# Designing a minibinder for the MGS-like domain of PurH

The target is the MGS-like domain of the bifunctional purine biosynthesis protein PurH from Caldicellulosiruptor saccharolyticus.

Target sequence: MTKKAIISVYNKDGILEFAKELKNLGYEIISTGGTMKYLKENRIDVINISDVTNFPEILDGRVKTLHPNIHAGILAIKDNEEHVKTLNDLNISTIDMVVVNLYPFKETIFRENVAFEDVIENIDIGGPTMLRAAAKNFKYITVII

Starting binder: QFVLKTQKELENAAKFVKKMEKIEDRGGPIEEGLAVFRKTLEKHKDDPDLVEFLKMLFPSYFLFQ

Modelled complex:
């Protein structure tokens, strides 16, 4: 089974070199949004998360990683034959690594002239939700921040 | 710089998530979730890498700090 990493980062410093090392190790990279655009522009082969879910990014990107196919891939117990069979029957790939860093929310709310609406829009939901799933399945998931 | 989370950090995170999910699943009041959040961060205050990781898991509770 080819190992799979989800990469979704706000701060892209060093992500290109990291992604190249993952590809050298034989990982497939799943990504979305600005992270995917940046990696593709720098000639890193990545899978769009919408191709994994068969569901488009909607609501201005507020819904992109919040899908059962992503979370089942993160939560599957890889030594459990029933879990593996279920994922295979549903055409869901297991996930081996989650690479997430979050928007620097604290620094954003201390900016001069920040509107409340901008603060709310910058609350990240997808990243923390994937991190919680990965922590729950810590025996099988590598987490990089 | 990319930081690998250790098995111990992930195990502590899993315990924290379990406590928070239990409160959420029964519809517990926000104050109960905040208490667990604050207590967990204080418990691990001497491990700033773990504290920052735990904060990332529930950013909405961080707003109430």

All the structures and binding effects described here come from computation, and none has been measured.

## The helical contacts and the N-terminal loop

The first variant, Phe53His, scores far below the starting design, our initial baseline. Phe53, in the binder's third helix, rests against target Leu131, Val143 and Ile145, and with histidine the binder can no longer be placed reliably. A smaller, more polar ring probably suits this greasy patch poorly.

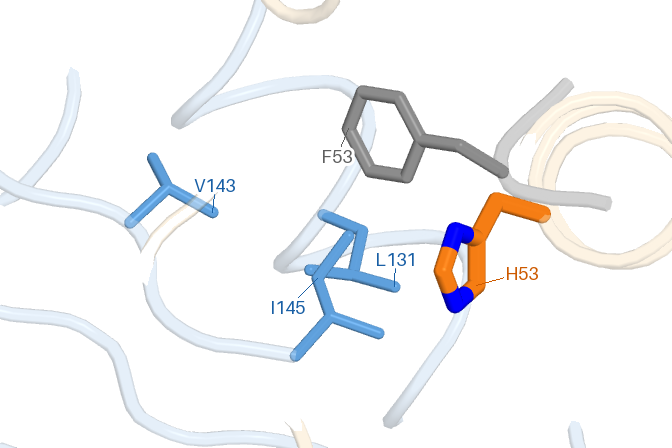
Phe53His beside target Leu131, Val143 and Ile145, with the old side chain in gray, the new one in orange and the target's residues in blue. Only one of the repeated predictions is pictured each time, with dashes for its possible hydrogen bonds; the text counts only contacts that most of the models share.

Ala13Met also underperforms badly in silico. Ala13, in the binder's first helix, just grazes target Ala135. Methionine leaves the binding mode uncertain, perhaps because there is no room for a long side chain.

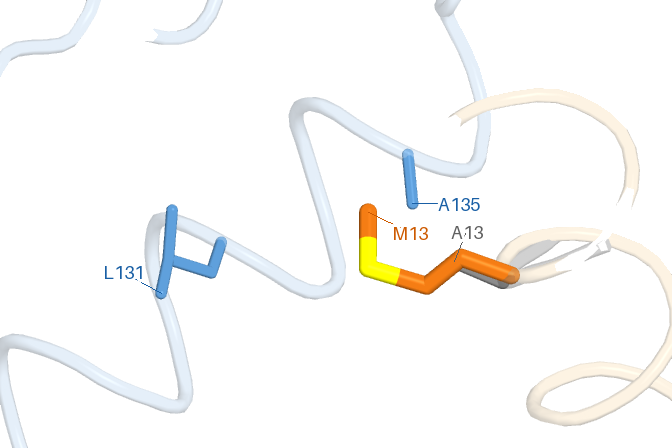
Ala13Met with target Leu131 and Ala135.

Phe2Gln + Ala14Gln + Glu21Phe is expected to be a much weaker binder. It removes the Phe2 ring from target Gly14, Ile15, Phe18, Val99 and Ile144, enlarges a small residue near target Ala135, and gives up Glu21's salt bridge to target Lys136. No dependable complex emerges, and any of these changes could be responsible.

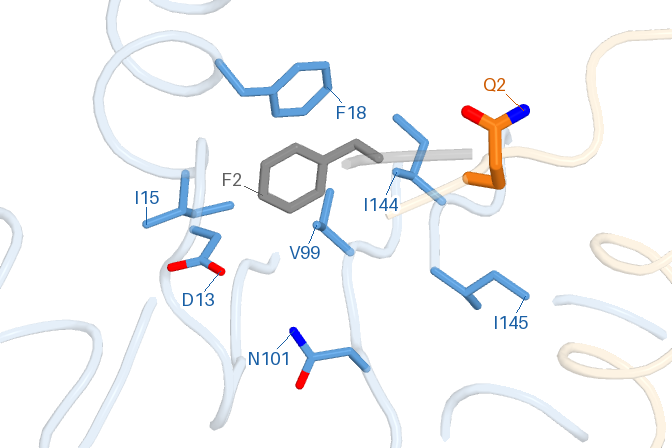
Phe2Gln with nearby target residues, including Ile15, Phe18, Val99 and Ile144.

With Phe53Trp, predicted binding is weaker. The binder again lacks a well-defined position. Tryptophan is hydrophobic, but its double ring may be too bulky for the space by target Leu131, Val143 and Ile145.

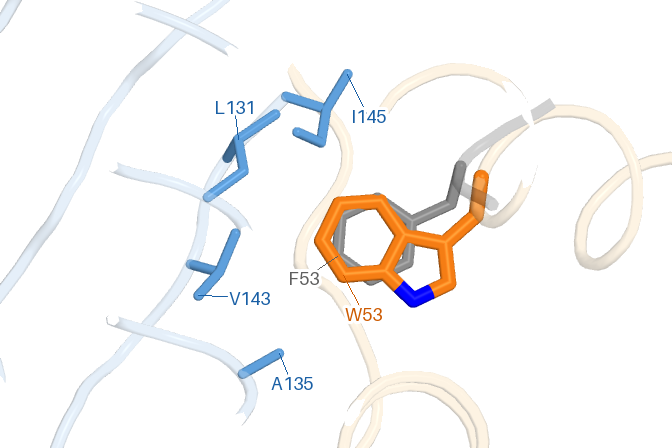
Phe53Trp with target Leu131, Ala135, Val143 and Ile145.

Lys5Met outperforms the baseline in silico. Both residues, in the binder's N-terminal loop, make a backbone hydrogen bond with target Val143 and lie against target Val143 and Ile145. Methionine offers similar reach without a charge, which plausibly suits these nonpolar neighbors. Binder Val3 also gains contact with target Ile145 and Phe53 with target Ala135, while Phe2 loses target Val99. This variant becomes the baseline.

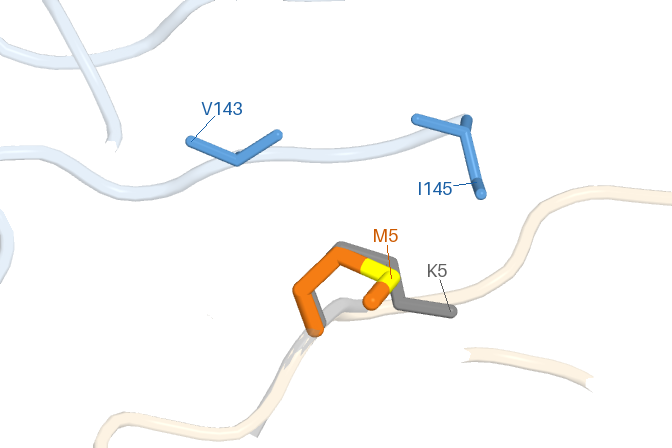
Lys5Met with target Val143 and Ile145.

Gln1Phe + Phe2Leu + Phe62Trp scores below the new baseline. Position 1 remains peripheral, and Leu2 keeps target Ile15, Phe18 and Ile144 but loses Gly14. In the binder's fourth helix, Trp62 gives up the contact with target Lys106, and Leu63 leaves target Phe105. Thinner packing at either end could explain the result.

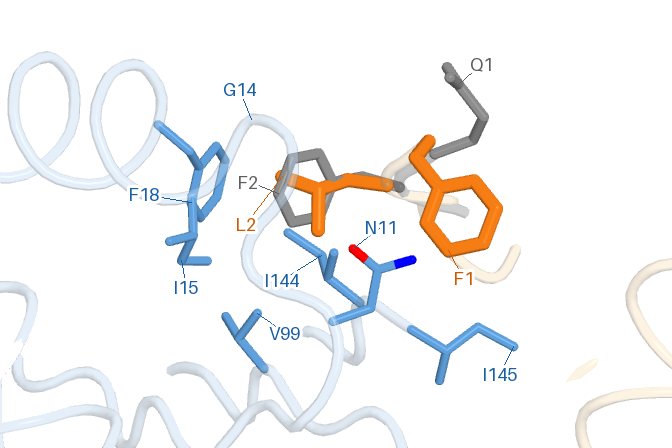
Gln1Phe and Phe2Leu with nearby target residues, including Asn11, Gly14, Ile15, Phe18 and Ile144.

Gln1Asn leaves predicted binding about the same, so Gln1 stays. Either amide only brushes target Ile145, and shortening it changes little.

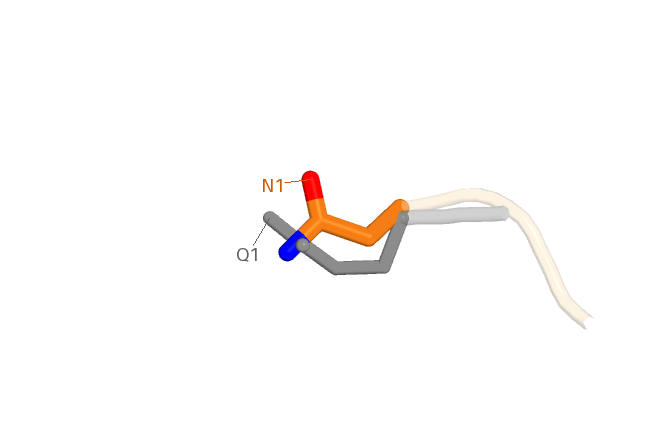
Gln1Asn, with no target residue close enough to be drawn.

## Around target Leu131 and Arg132

Ala14Gly + Glu52Asp + Phe53Tyr scores level with the baseline and is not kept. Tyr53 preserves phenylalanine's contacts and adds a hydrogen bond to the backbone of target Leu131, which may offset the cost of burying a hydroxyl. Position 14 stays at the fringe and position 52 has no lasting contact. Binder Gln7 picks up target Phe138, and Glu21 packs against target Lys136, but the extra contacts bring no net gain.

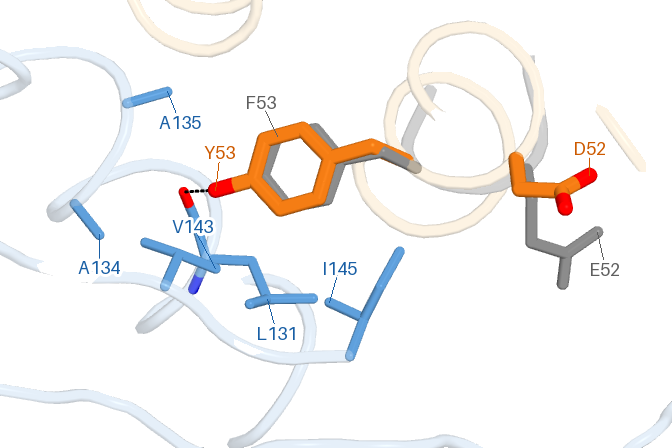
Glu52Asp and Phe53Tyr with nearby target residues, including Leu131, Ala135, Val143 and Ile145.

Met56Trp is expected to hurt binding. From the third helix, Met56 reaches target Val100, Asn101, Leu102, Leu131 and Ile145. Tryptophan keeps most of these but loses Val100, suggesting that a flexible chain fits this hollow better than a rigid ring.

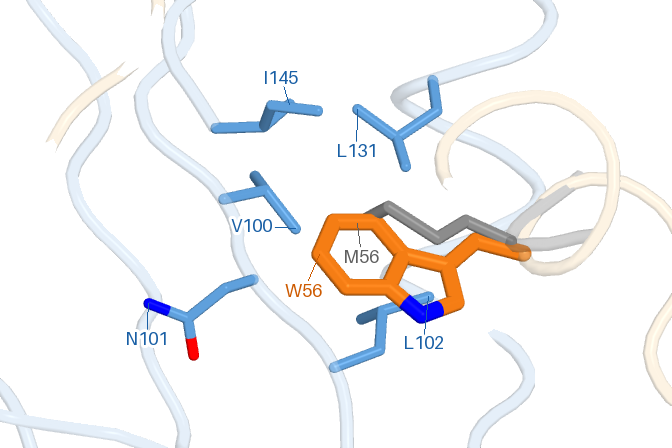
Met56Trp with target Val100, Asn101, Leu102, Leu131 and Ile145.

Phe58Leu underperforms in silico. Phe58, in the loop after the third helix, lies against target Arg132, and aromatic faces pair well with arginine's flat, charged tip. Leucine loses that contact, and the hydrogen bond between the backbone of binder Leu57 and Arg132 goes too. A new salt bridge from binder Glu24 to the same arginine apparently fails to compensate.

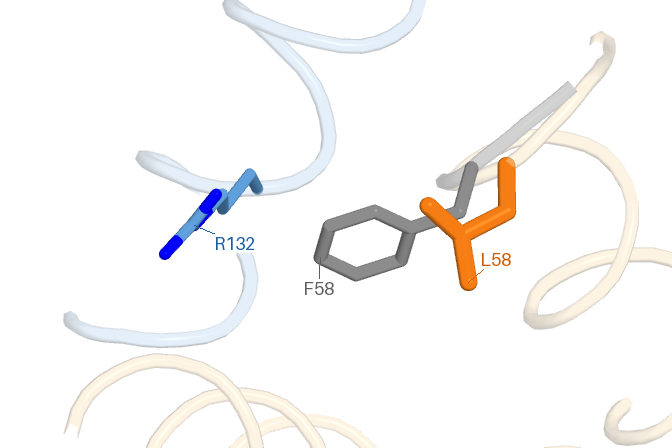
Phe58Leu with target Arg132.

Predicted binding is much weaker for Thr6Ser + Asp49Asn + Met56Asn. Positions 6 and 49 have little or no contact before or after. Short, polar Asn56 retains only target Leu102 from methionine's partners, and binder Val3 loses its packing against target Ile145. The emptied hollow is the likeliest cause, though this variant does not isolate it.

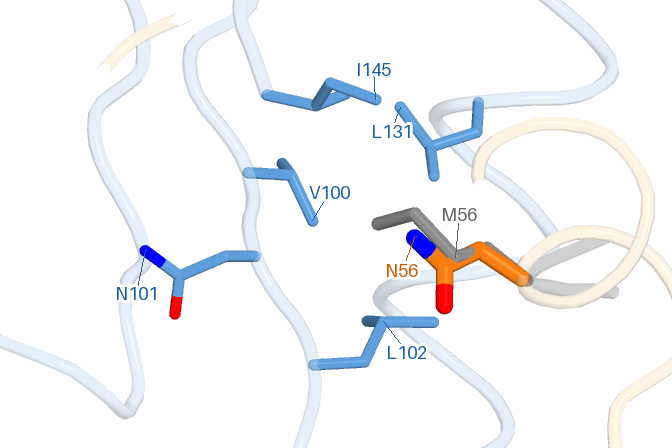
Met56Asn with target Val100, Asn101, Leu102, Leu131 and Ile145.

## The target's C-terminal strand and the binder's first helix

Gln1Phe + Met5Leu + Val17Gln scores far below the baseline. Phe1 remains marginal, Leu5 keeps methionine's contacts, and Gln17 still lies against target Arg132 while adding a hydrogen bond to its backbone. The contacts do not explain the drop.

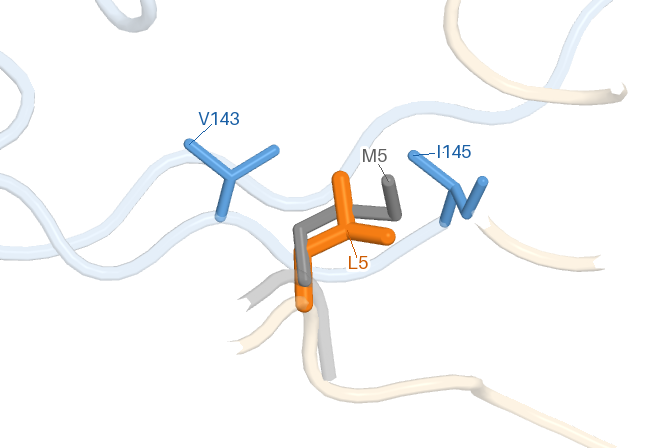
Met5Leu with target Val143 and Ile145.

Ala14Gly + Phe58Tyr + Phe64Leu is expected to be a stronger binder. Tyr58 keeps an aromatic ring against target Arg132, Gly14 only skims target Ala135 and Lys136, and position 64 has no lasting target contact either way. Binder Gln7 gains target Phe138 and Glu21 packs against target Lys136, while Leu63 loses target Phe105. Those same gains accompanied Ala14Gly in the earlier neutral variant, so glycine may let the first helix settle closer, but no single mutation can take the credit. All three enter the baseline.

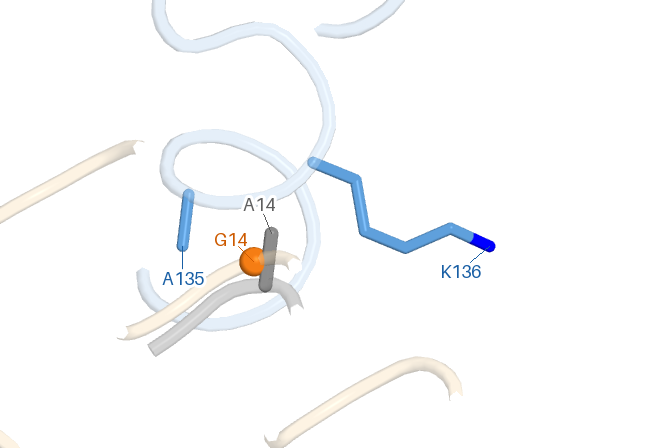
Ala14Gly with target Ala135 and Lys136.

Leu4Ile makes no real difference in silico and is set aside. Leu4 lightly touches the target strand from Thr142 to Ile144. Isoleucine sits more firmly against target Ile144, without apparent benefit.

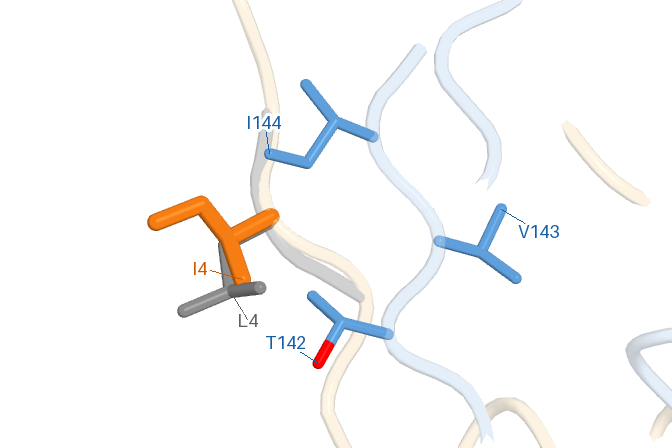
Leu4Ile with target Thr142, Val143 and Ile144.

Val3Pro is expected to hurt a great deal. Val3 lies against target Ile145 and shares a backbone hydrogen bond with it, whereas proline keeps only glancing contacts. Proline has no backbone NH and restricts the chain's shape, so it probably disrupts the strand-like pairing with the target.

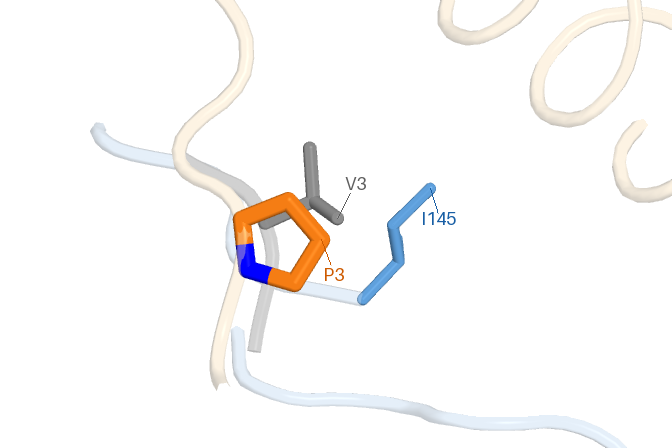
Val3Pro with target Ile145.

Lys18Asp scores about the same as the baseline, which keeps its lysine. Lys18, in the first helix, has no persistent target contact. Aspartate brings a complementary charge near target Lys136 but hardly reaches it, and binder Glu21 loses its packing there.

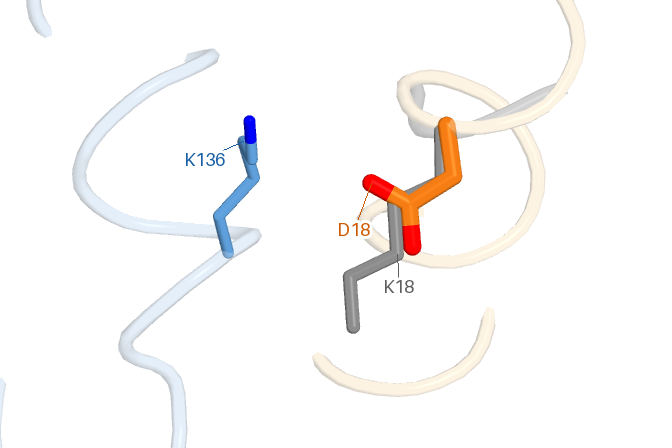
Lys18Asp with target Lys136.

Predicted binding is also essentially unchanged for Lys18Asp + Lys22Glu + Phe53Leu, which is not adopted. Asp18 behaves as before, and position 22 stays off the interface. Leu53 keeps target Leu131 and Ile145 but loses Ala135 and Val143, while binder Glu52 gains target Ile145 and Met56 gains target Asn101. In this setting, a nonaromatic hydrophobic residue seems adequate at 53.

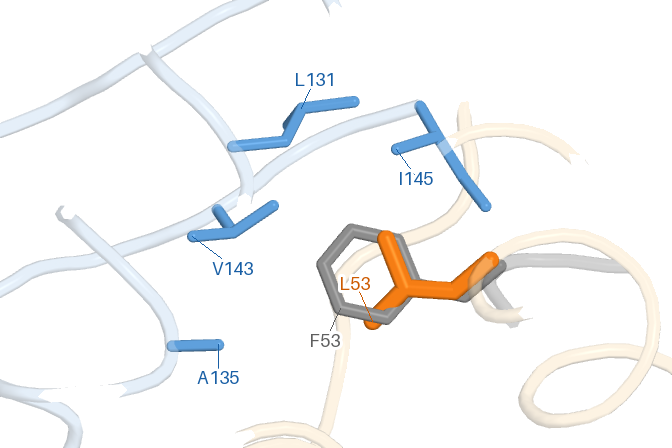
Phe53Leu with target Leu131, Ala135, Val143 and Ile145.

## Around target Lys136 and Phe138

Glu11Gln + Glu21Lys + Tyr58Trp underperforms the baseline in silico. Gln11 still meets target Phe138, and Trp58 still meets target Arg132. Lys21, however, loses the salt bridge to target Lys136, and binder Val17 also leaves that lysine. Binder Gln7 trades target Phe138 for a hydrogen bond to the backbone of target Lys139. The charge reversal is the most plausible cause, although it is not tested alone.

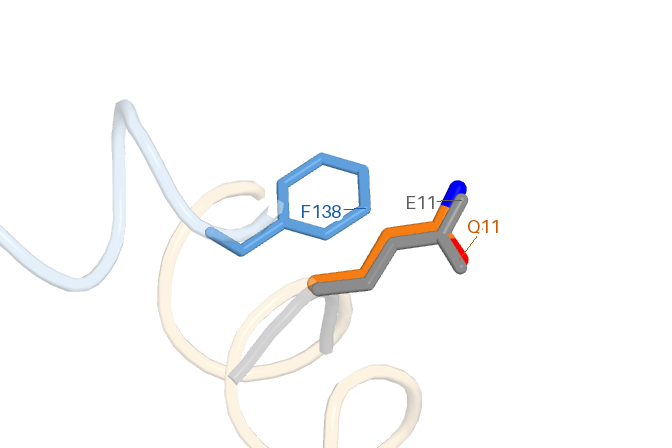
Glu11Gln with target Phe138.

Leu10Phe + Phe53Ile + Phe62Tyr is expected to be a far weaker binder. Leu10 normally nestles against target Phe138 and Val143, the latter shared with binder Phe53, while Phe62 only grazes target Lys106. The variant has no trustworthy binding mode. Reshaping both residues around target Val143 may spoil the fit, but their effects cannot be separated.

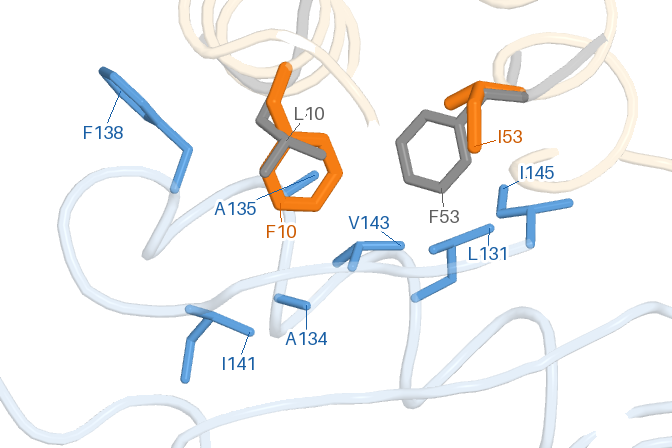
Leu10Phe and Phe53Ile with nearby target residues, including Leu131, Phe138, Val143 and Ile145.

## What this target wants from a binder

The best design carries Lys5Met + Ala14Gly + Phe58Tyr + Phe64Leu. It scores far above the starting binder, and its interface is predicted with confidence.

Final binder: QFVLMTQKELENAGKFVKKMEKIEDRGGPIEEGLAVFRKTLEKHKDDPDLVEFLKMLYPSYFLLQ

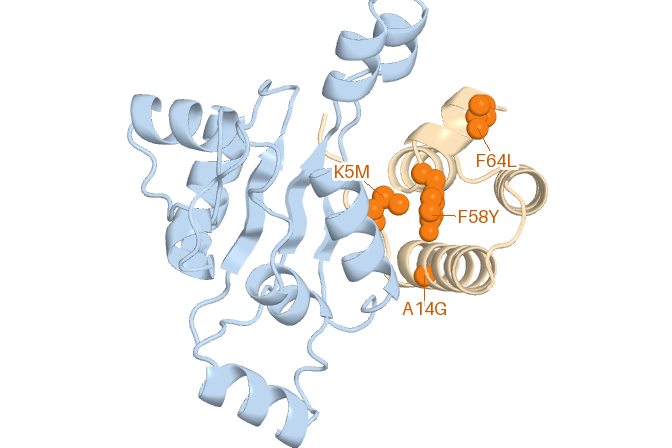
The final complex, with the target in pale blue, the binder in pale orange and the side chains that differ from the start as orange spheres.

The predictions favor an N-terminal loop that pairs with the target's C-terminal end, through backbone hydrogen bonds from binder Val3 to target Ile145 and from binder Met5 to target Val143. Methionine is preferred to lysine at position 5, and proline should be avoided at 3. Binder Phe2 covers the neighboring patch around target Ile15, Phe18 and Ile144, though its replacements were only tried in combination.

Around target Leu131, Val143 and Ile145, the predictions favor hydrophobic side chains of moderate size: binder Leu10, Phe53, Met56 and Leu57. Position 53 accepts tyrosine or leucine in the combinations tried, but histidine and tryptophan are disfavored. At 56, flexible methionine fares better than tryptophan, and a short polar residue loses most of the modelled contacts.

Along the target's helical face, the favored design has an aromatic ring at binder position 58 against target Arg132, an acidic residue at 21 opposite target Lys136, and small residues at 13 and 14. Leucine at 58 and methionine at 13 are expected to weaken binding, and reversing the charge at 21 looks risky. Extra contacts alone are a poor guide, since several variants add a hydrogen bond or salt bridge with no predicted gain.